# Reading a minibinder's interface with a replication regulator

The starting design is a 75-residue minibinder with three helices. It lays the second and third against a loop-rich surface of its target, the negative modulator of initiation of replication from Proteus mirabilis.

Target sequence: MKKIEIDDELYRYIASETRHIGESASDILRRLLKLDAKQPVQPVVVTESVQAPVVKQDADLKPVAPAKNPVREMRELLLSDSYAEKTKSVDRFLQILSTLYSLDSATFTQSAETVHGRTRIYFAGDEKTLLDSGRHTKPRHIPGTPFWVITNSNTERKRTMVQSIMQDMQFPANEIDKVCGTI

Starting design: MNIYERAYNSFMKNKEEFFLEYFGDIEKITEETVGEFLAELYDVIENEEDELEDYSDEELKGYIAEVFLDFAEFR

Backbone model:
Amino acid sequence: MKKIEIDDELYRYIASETRHIGESASDILRRLLKLDAKQPVQPVVVTESVQAPVVKQDADLKPVAPAKNPVREMRELLLSDSYAEKTKSVDRFLQILSTLYSLDSATFTQSAETVHGRTRIYFAGDEKTLLDSGRHTKPRHIPGTPFWVITNSNTERKRTMVQSIMQDMQFPANEIDKVCGTI
Amino acid sequence: MNIYERAYNSFMKNKEEFFLEYFGDIEKITEETVGEFLAELYDVIENEEDELEDYSDEELKGYIAEVFLDFAEFR
Repeated sequence: MKKIEIDDELYRYIASETRHIGESASDILRRLLKLDAKQPVQPVVVTESVQAPVVKQDADLKPVAPAKNPVREMRELLLSDSYAEKTKSVDRFLQILSTLYSLDSATFTQSAETVHGRTRIYFAGDEKTLLDSGRHTKPRHIPGTPFWVITNSNTERKRTMVQSIMQDMQFPANEIDKVCGTI
Repeated sequence: MNIYERAYNSFMKNKEEFFLEYFGDIEKITEETVGEFLAELYDVIENEEDELEDYSDEELKGYIAEVFLDFAEFR
């Protein structure tokens, strides 16, 4: 269960939308955001729960981490205190990239390899590759990933890089616009 | 002189070199292209103001050249 901070006015509005005794705030929010219409849970998400014990290997296998909902995780990022504290677009850009990588590192990696300039590499596995790609590329490590990224691009370029990656990760267009608008 | 003024002066001094090197054509120097680039330059500088204030004029020129390369790639 995640927590979010909301102001009193919004809290009262959510509470005023109660329709059933014992209804949770989560139930109310799902109804208000039209998330209670059952979209099929992607069969991959449902079926990727590792339920079968690894038979008779008897090694203690750690449970598979719960599947992440990419849209929910990005929304939680945008509402987080750590994101709100970022005052510079470059820092928000890096945090978005870190989160996207954590959601699907394979797709992120494939997408990042396609994002480059005419002469410059934008992403690489080490700082030196990016330093050698241009004169003052300002490489920064993307926390929690093996990647470095150039950061001397303007805000619209950073948005385009994020948009390209999120499109490859199959985010809906409205979510992409919301995330990019915060950079 | 603040970093934005230093960057403006550095670009205006070197703009023929940048346009020739990255566009191959100084005739692309216009009020529109200069204004568009300066807007992008100031946006990038905002992320790095404190660090750039310590740059020499030569280091600043190199920084601006890299931003100009990015500008030119999308034109």

The binder presents an acidic face to a basic patch. On helix 2, E40, D43 and V44 meet the target's N152 to T155 stretch, N47 hydrogen-bonds to target S89 and V90, and E48 and E51 form salt bridges with target K138. On helix 3, E66, D70 and E73 all pair with target R120, and just beyond the helix F74 rests on target R157.

All structures and outcomes here are computed, with each verdict set by a structure predictor's interface score instead of an experiment. Mutations are always in the binder, and residues numbered above 75 always belong to the target.

## 1. Position 63

What does Y to F at position 63 do?

Result: The design is about level with the start, which remains the running best. This helix 3 ring still lies against target K138 without its hydroxyl, and now touches H136 too. The hydroxyl appears dispensable.

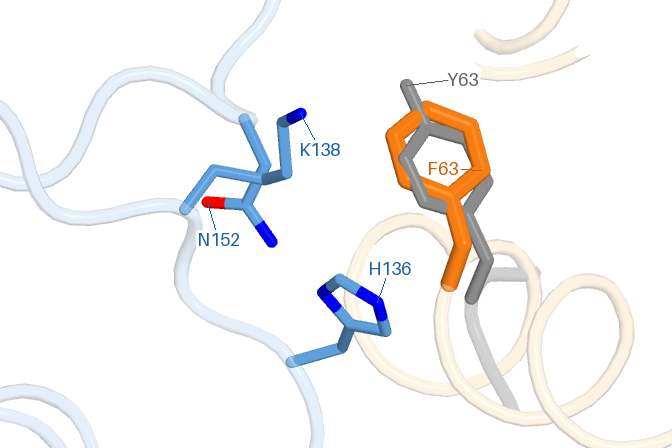
Y to F at position 63, with the old side chain in gray, the new one in orange, and target H136, K138 and N152 in blue. Throughout, dashed lines are the polar contacts of just the one model drawn; the text counts only contacts that most of the models share.

## 2. Positions 40, 63 and 70

What about E to Y at position 40, Y to F at position 63 and D to E at position 70 together?

Result: This design is far superior by the score and becomes the running best, carrying all three forward. Where E40 hydrogen-bonded to target N154, Y40 lies against S153 and N154 and bonds to the N154 backbone. F63 stays on K138. The pose shifts, and position 70 moves from salt bridges with R120 and R157 to packing and hydrogen bonding with Y122. A broad ring may cover the target loop better than glutamate, but this design alone cannot divide the credit.

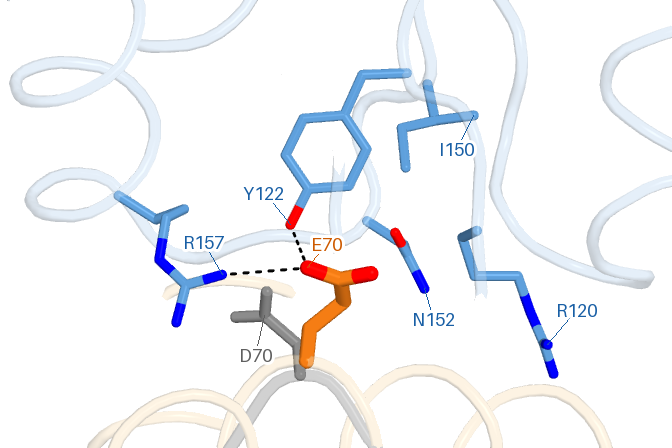
D to E at position 70 near target R120, Y122 and R157, with the old binder laid onto the new pose.

## 3. Positions 22, 40 and 59

How do Y to E at position 22, Y to Q at position 40 and E to D at position 59 fare?

Result: They are expected to reduce affinity greatly. E22 on helix 1 gains a salt bridge with target R118, and D59 on helix 3 engages H136. However, Q40 keeps only N154, giving up S153 and the backbone bond. New contacts need not add up to a better interface.

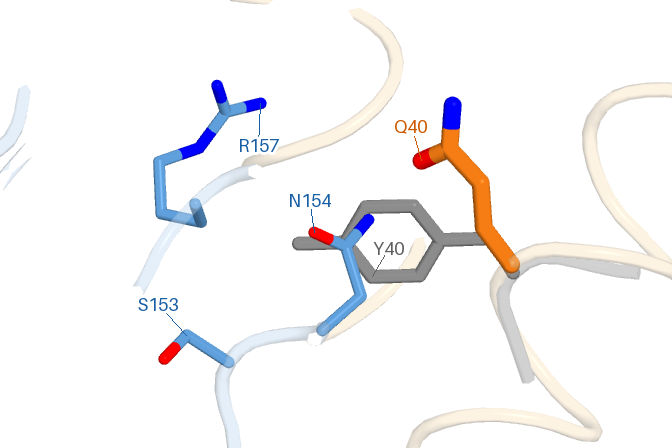
Y to Q at position 40, with target S153, N154 and R157.

## 4. Position 74

What follows from F to W at position 74?

Result: The design is far inferior to the running best by the score. F74 leans on target R157, whereas the tryptophan version cannot be placed reliably. The larger ring may not fit, though no trustworthy structure confirms that.

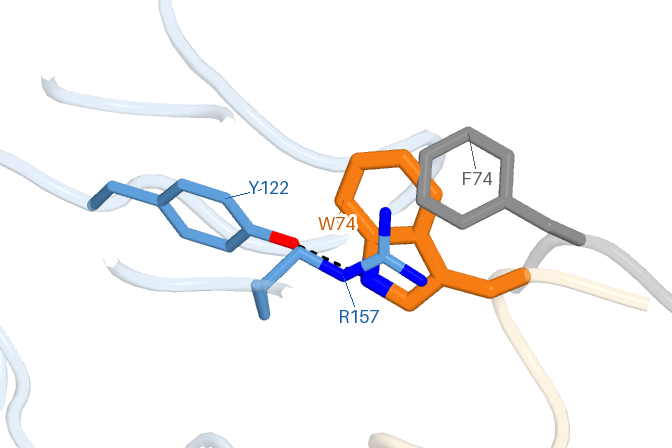
F to W at position 74, with target Y122 and R157.

## 5. Position 26

Does I to Y at position 26 matter?

Result: A large reduction in affinity is expected. I26 sits in a binder loop with no consistent target contact, yet tyrosine leaves the binding mode uncertain. The contacts do not explain this; the ring might disturb the binder's own fold.

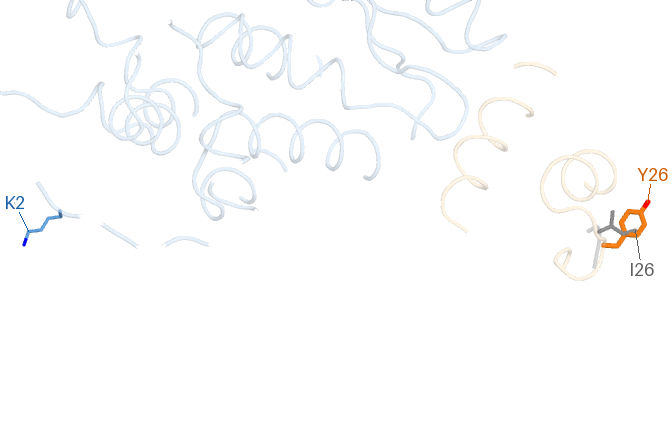
I to Y at position 26, with target K2.

## 6. Position 26

And I to V at position 26?

Result: This one is slightly inferior by the score. Valine has no lasting target contact either, but Y40 loses its packing with target S153, and E66 with G134 and T137. The effect looks indirect, and perhaps milder because valine resembles isoleucine.

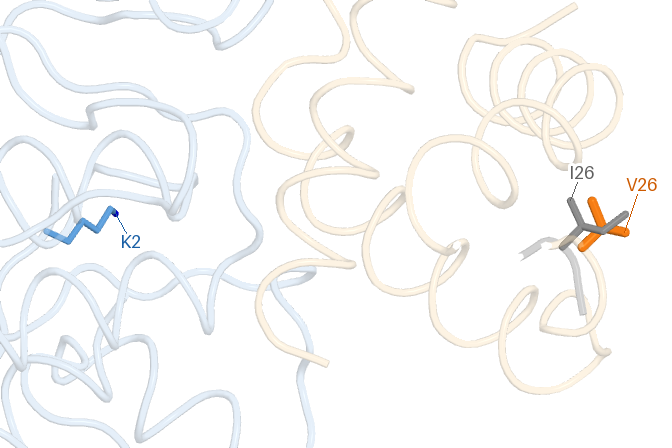
I to V at position 26, with target K2.

## 7. Position 47

What happens with N to W at position 47?

Result: The mutation is expected to reduce affinity sharply. N47 on helix 2 hydrogen-bonds to the backbone of target S89 and V90 and to the S89 side chain. Tryptophan yields no dependable complex, plausibly because a bulky ring cannot reproduce a small amide's bonding.

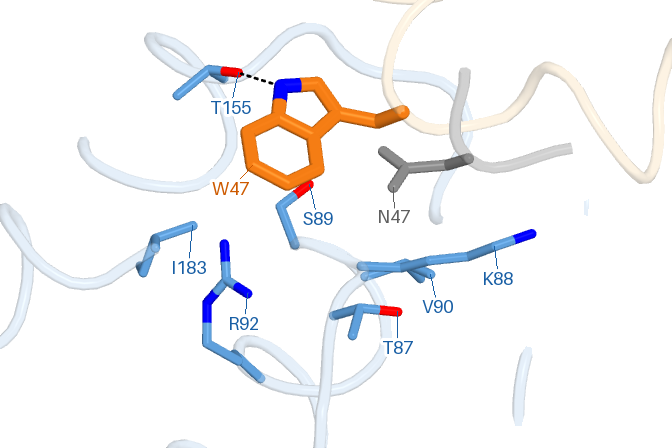
N to W at position 47, with target K88, S89 and V90.

## 8. Position 40

What does Y to Q at position 40 do alone?

Result: By the score, it is far inferior. The model no longer settles on a pose once tyrosine's contacts with target S153 and N154 are removed. This isolates Y40 as important, and suggests that glutamine could account for the loss in design 3.

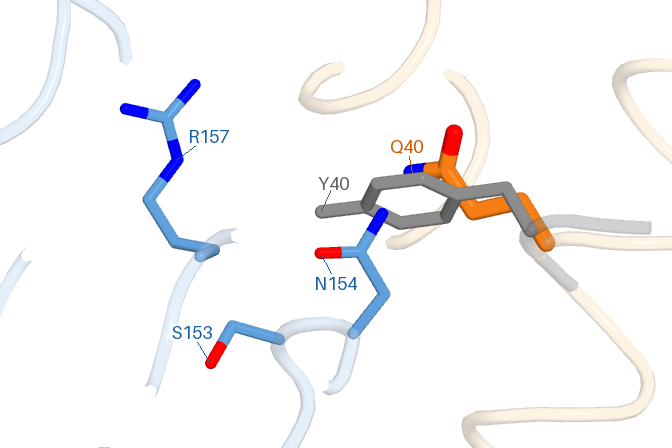
Y to Q at position 40, beside target S153, N154 and R157.

## 9. Positions 67 and 69

How does helix 3 respond to V to H at position 67 and L to W at position 69?

Result: The pair is expected to reduce affinity greatly. V67 only grazes target N152, while L69 lies against R120. With both enlarged, the binder's placement is unreliable. Crowding is possible, but neither mutation can be singled out.

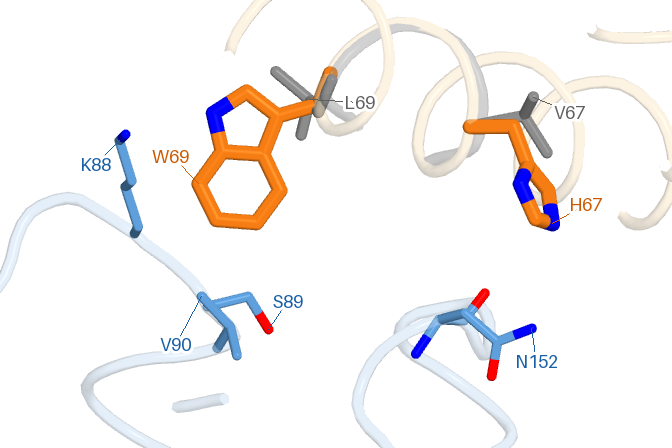
V to H at position 67 and L to W at position 69, with target K88, S89, V90 and N152 and the old binder laid onto the new pose.

## 10. Positions 43, 55 and 70

What comes of D to T at position 43, Y to Q at position 55 and E to N at position 70?

Result: The design is far inferior by the score. In the running best, D43 hydrogen-bonds to target T155, loop residue Y55 to K138, and E70 to Y122. The variant has no convincing pose. Disturbing those bonds and removing negative charge near a basic surface may both contribute.

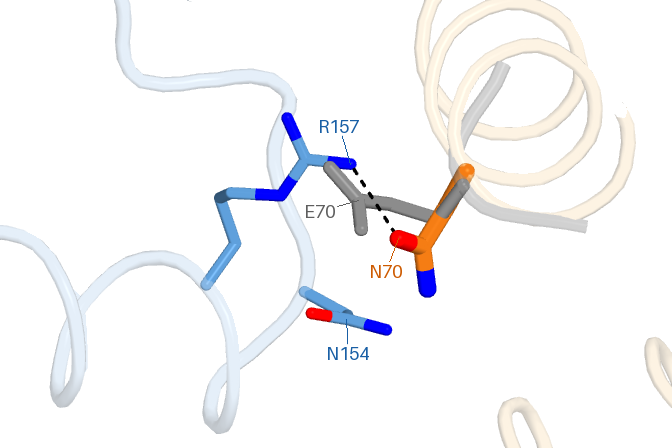
E to N at position 70, with target N154 and R157 and the old binder overlaid on the new pose.

## 11. Positions 20 and 66

What about L to K at position 20 with E to D at position 66?

Result: These are expected to reduce affinity. Position 20 on helix 1 makes no regular target contact in either form. D66 keeps the salt bridge with target R120 but loses T137 and the backbone hydrogen bond to N152. Its shorter reach may matter, as may replacing a leucine that could support the fold.

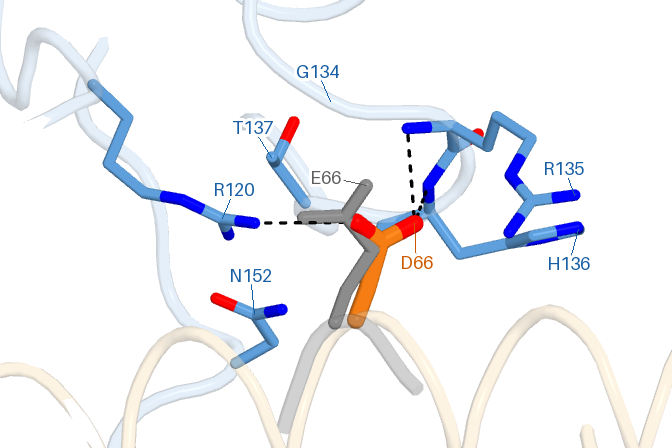
E to D at position 66, with target R120, G134 to T137, and N152.

## 12. Positions 46 and 48

How does helix 2 respond to E to G at position 46 and E to Y at position 48?

Result: The pair is expected to enhance affinity, and both enter the running best. Position 46 only brushes target K88 before and after. Y48 gives up salt bridges with K138 and R140, but still lies along K138 and adds a hydrogen bond to T151. A ring against lysine's hydrocarbon stem may suit this spot better than another charge.

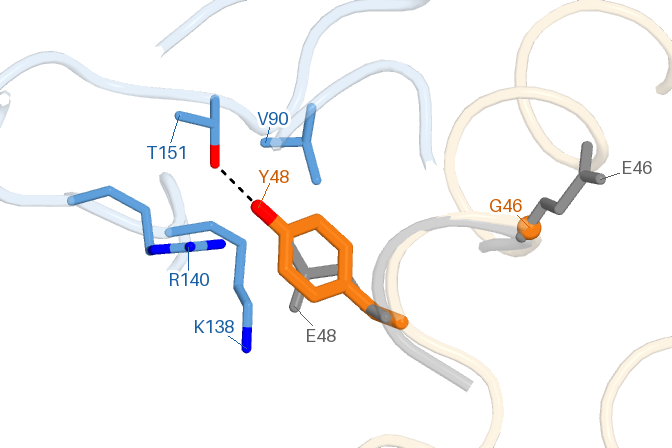
E to G at position 46 and E to Y at position 48, with target V90, K138, R140 and T151.

## 13. Position 40

What does Y to L at position 40 do?

Result: It is far inferior by the score. Leucine leaves the complex poorly defined. It lacks both the flat ring and the hydroxyl that tyrosine offers target S153 and N154, so hydrophobic bulk alone seems insufficient.

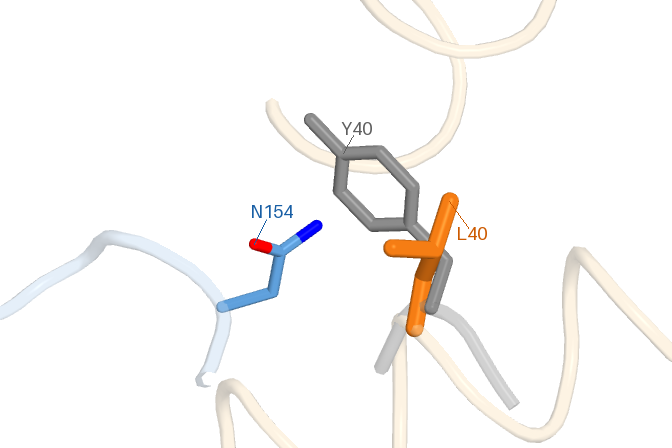
Y to L at position 40, with target N154 and the old binder laid onto the new pose.

## 14. Positions 48, 66 and 70

What follows from Y to E at position 48, E to D at position 66 and E to D at position 70?

Result: Together they are expected to reduce affinity sharply. E48 regains its salt bridge with target K138, and D70 pairs with R120 and R157, but D66 loses R120 and N152. The pose shifts, bringing binder N2 and Y4 against target D8, while Y40 loses S153 and its bond to the N154 backbone. The cost may be spread across the interface.

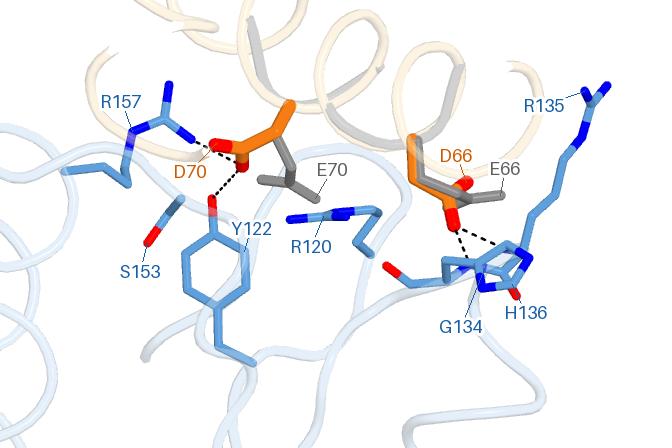
E to D at positions 66 and 70, with target R120, Y122, H136 and R157 and the old binder overlaid on the new pose.

## 15. Position 48

And Y to E at position 48 by itself?

Result: The design is far inferior by the score. Glutamate restores the salt bridge with target K138 but drops the bond to T151. Since G46 remains, tyrosine probably drove the gain in design 12. Glutamate does reach T151 in design 14, which hints that the ring matters beyond that bond.

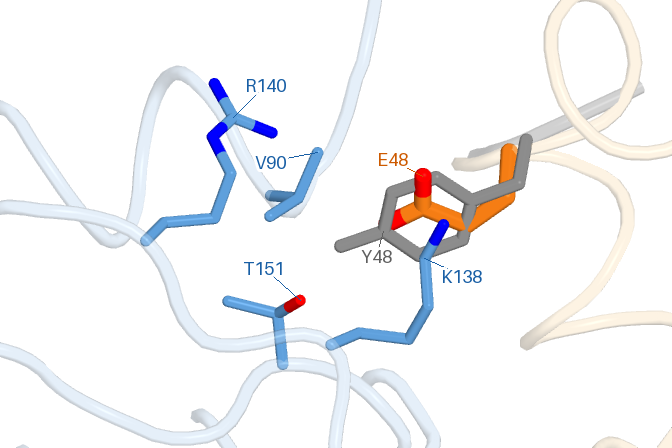
Y to E at position 48, with target K138, R140 and T151.

## 16. Position 27

Does E to D at position 27 matter?

Result: It is slightly superior by the score and joins the running best. Neither version of this loop residue holds a target contact. Elsewhere, Y48 gains a hydrogen bond to target R140, and E66 settles against R135 and T137, so any benefit appears indirect.

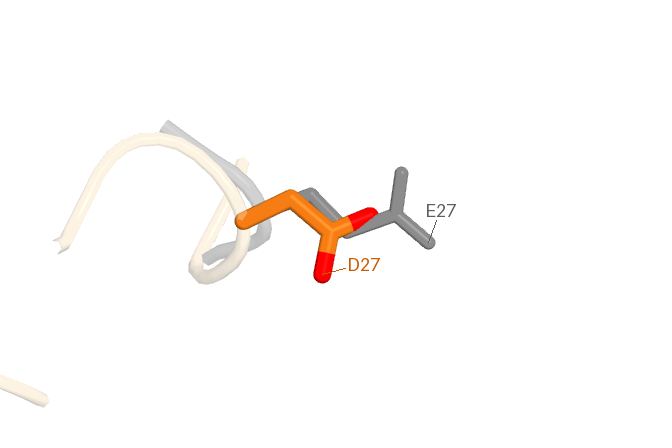
E to D at position 27, with no target residue close enough to draw.

## 17. Positions 40 and 63

How do Y to S at position 40 and F to Y at position 63 fare?

Result: They are expected to reduce affinity, so the running best stands. S40 hydrogen-bonds to target N154 without tyrosine's packing, while Y63 touches H136 and K138. The pose shifts, adding contacts near the target's N terminus and costing V44 and E66 their hold on N152. Serine is the likelier cause, since the two rings at position 63 were about equal in design 1.

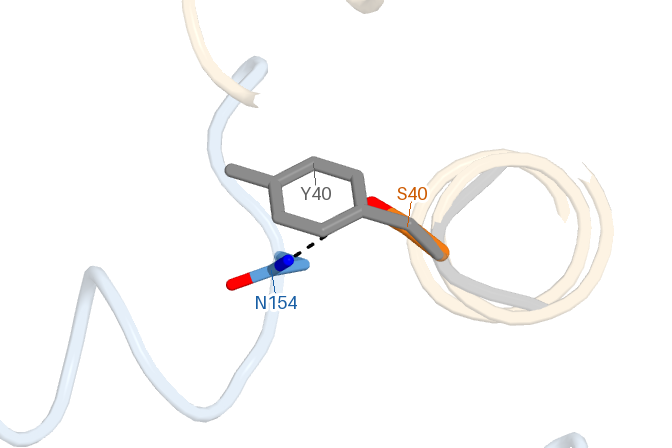
Y to S at position 40, with target N154 and the old binder laid onto the new pose.

## The best design

Design 16 is the best overall, far superior to the start by the score and with a confidently predicted interface. It differs from the start by carrying D27, Y40, G46, Y48, F63 and E70.

Final sequence: MNIYERAYNSFMKNKEEFFLEYFGDIDKITEETVGEFLAYLYDVIGNYEDELEDYSDEELKGFIAEVFLEFAEFR

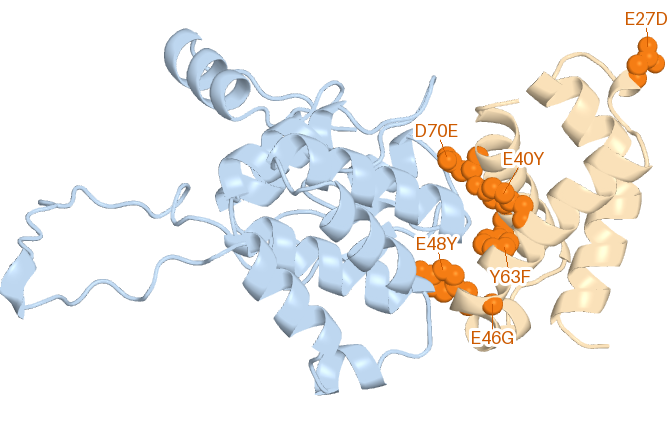
The whole final complex, with the target in pale blue, the binder in pale orange and the side chains that differ from the start as orange spheres.

## What this target wants from a binder

The predictions favor an acidic face with two tyrosines on helix 2. Y40 covers target S153 and N154, and designs with glutamine, leucine or serine there all rank lower. Y48 lies along K138 and bonds to T151 and R140, outperforming glutamate despite the positive surroundings. Between them, the small polar side chains of D43 and N47 bond to the target backbone.

On helix 3, the favored designs have glutamates at positions 66 and 70, around target R120 and Y122, and leucine at 69, though none of these was varied alone. Position 63 accepts phenylalanine or tyrosine against K138, and position 74 prefers phenylalanine to tryptophan against R157.

The predictions argue against tryptophan at position 47, enlarging 67 and 69 together, and replacing I26 with tyrosine, even though it lies outside the interface. They also caution against choosing residues by charge alone, since an added salt bridge can be worth less than the aromatic residue it replaces.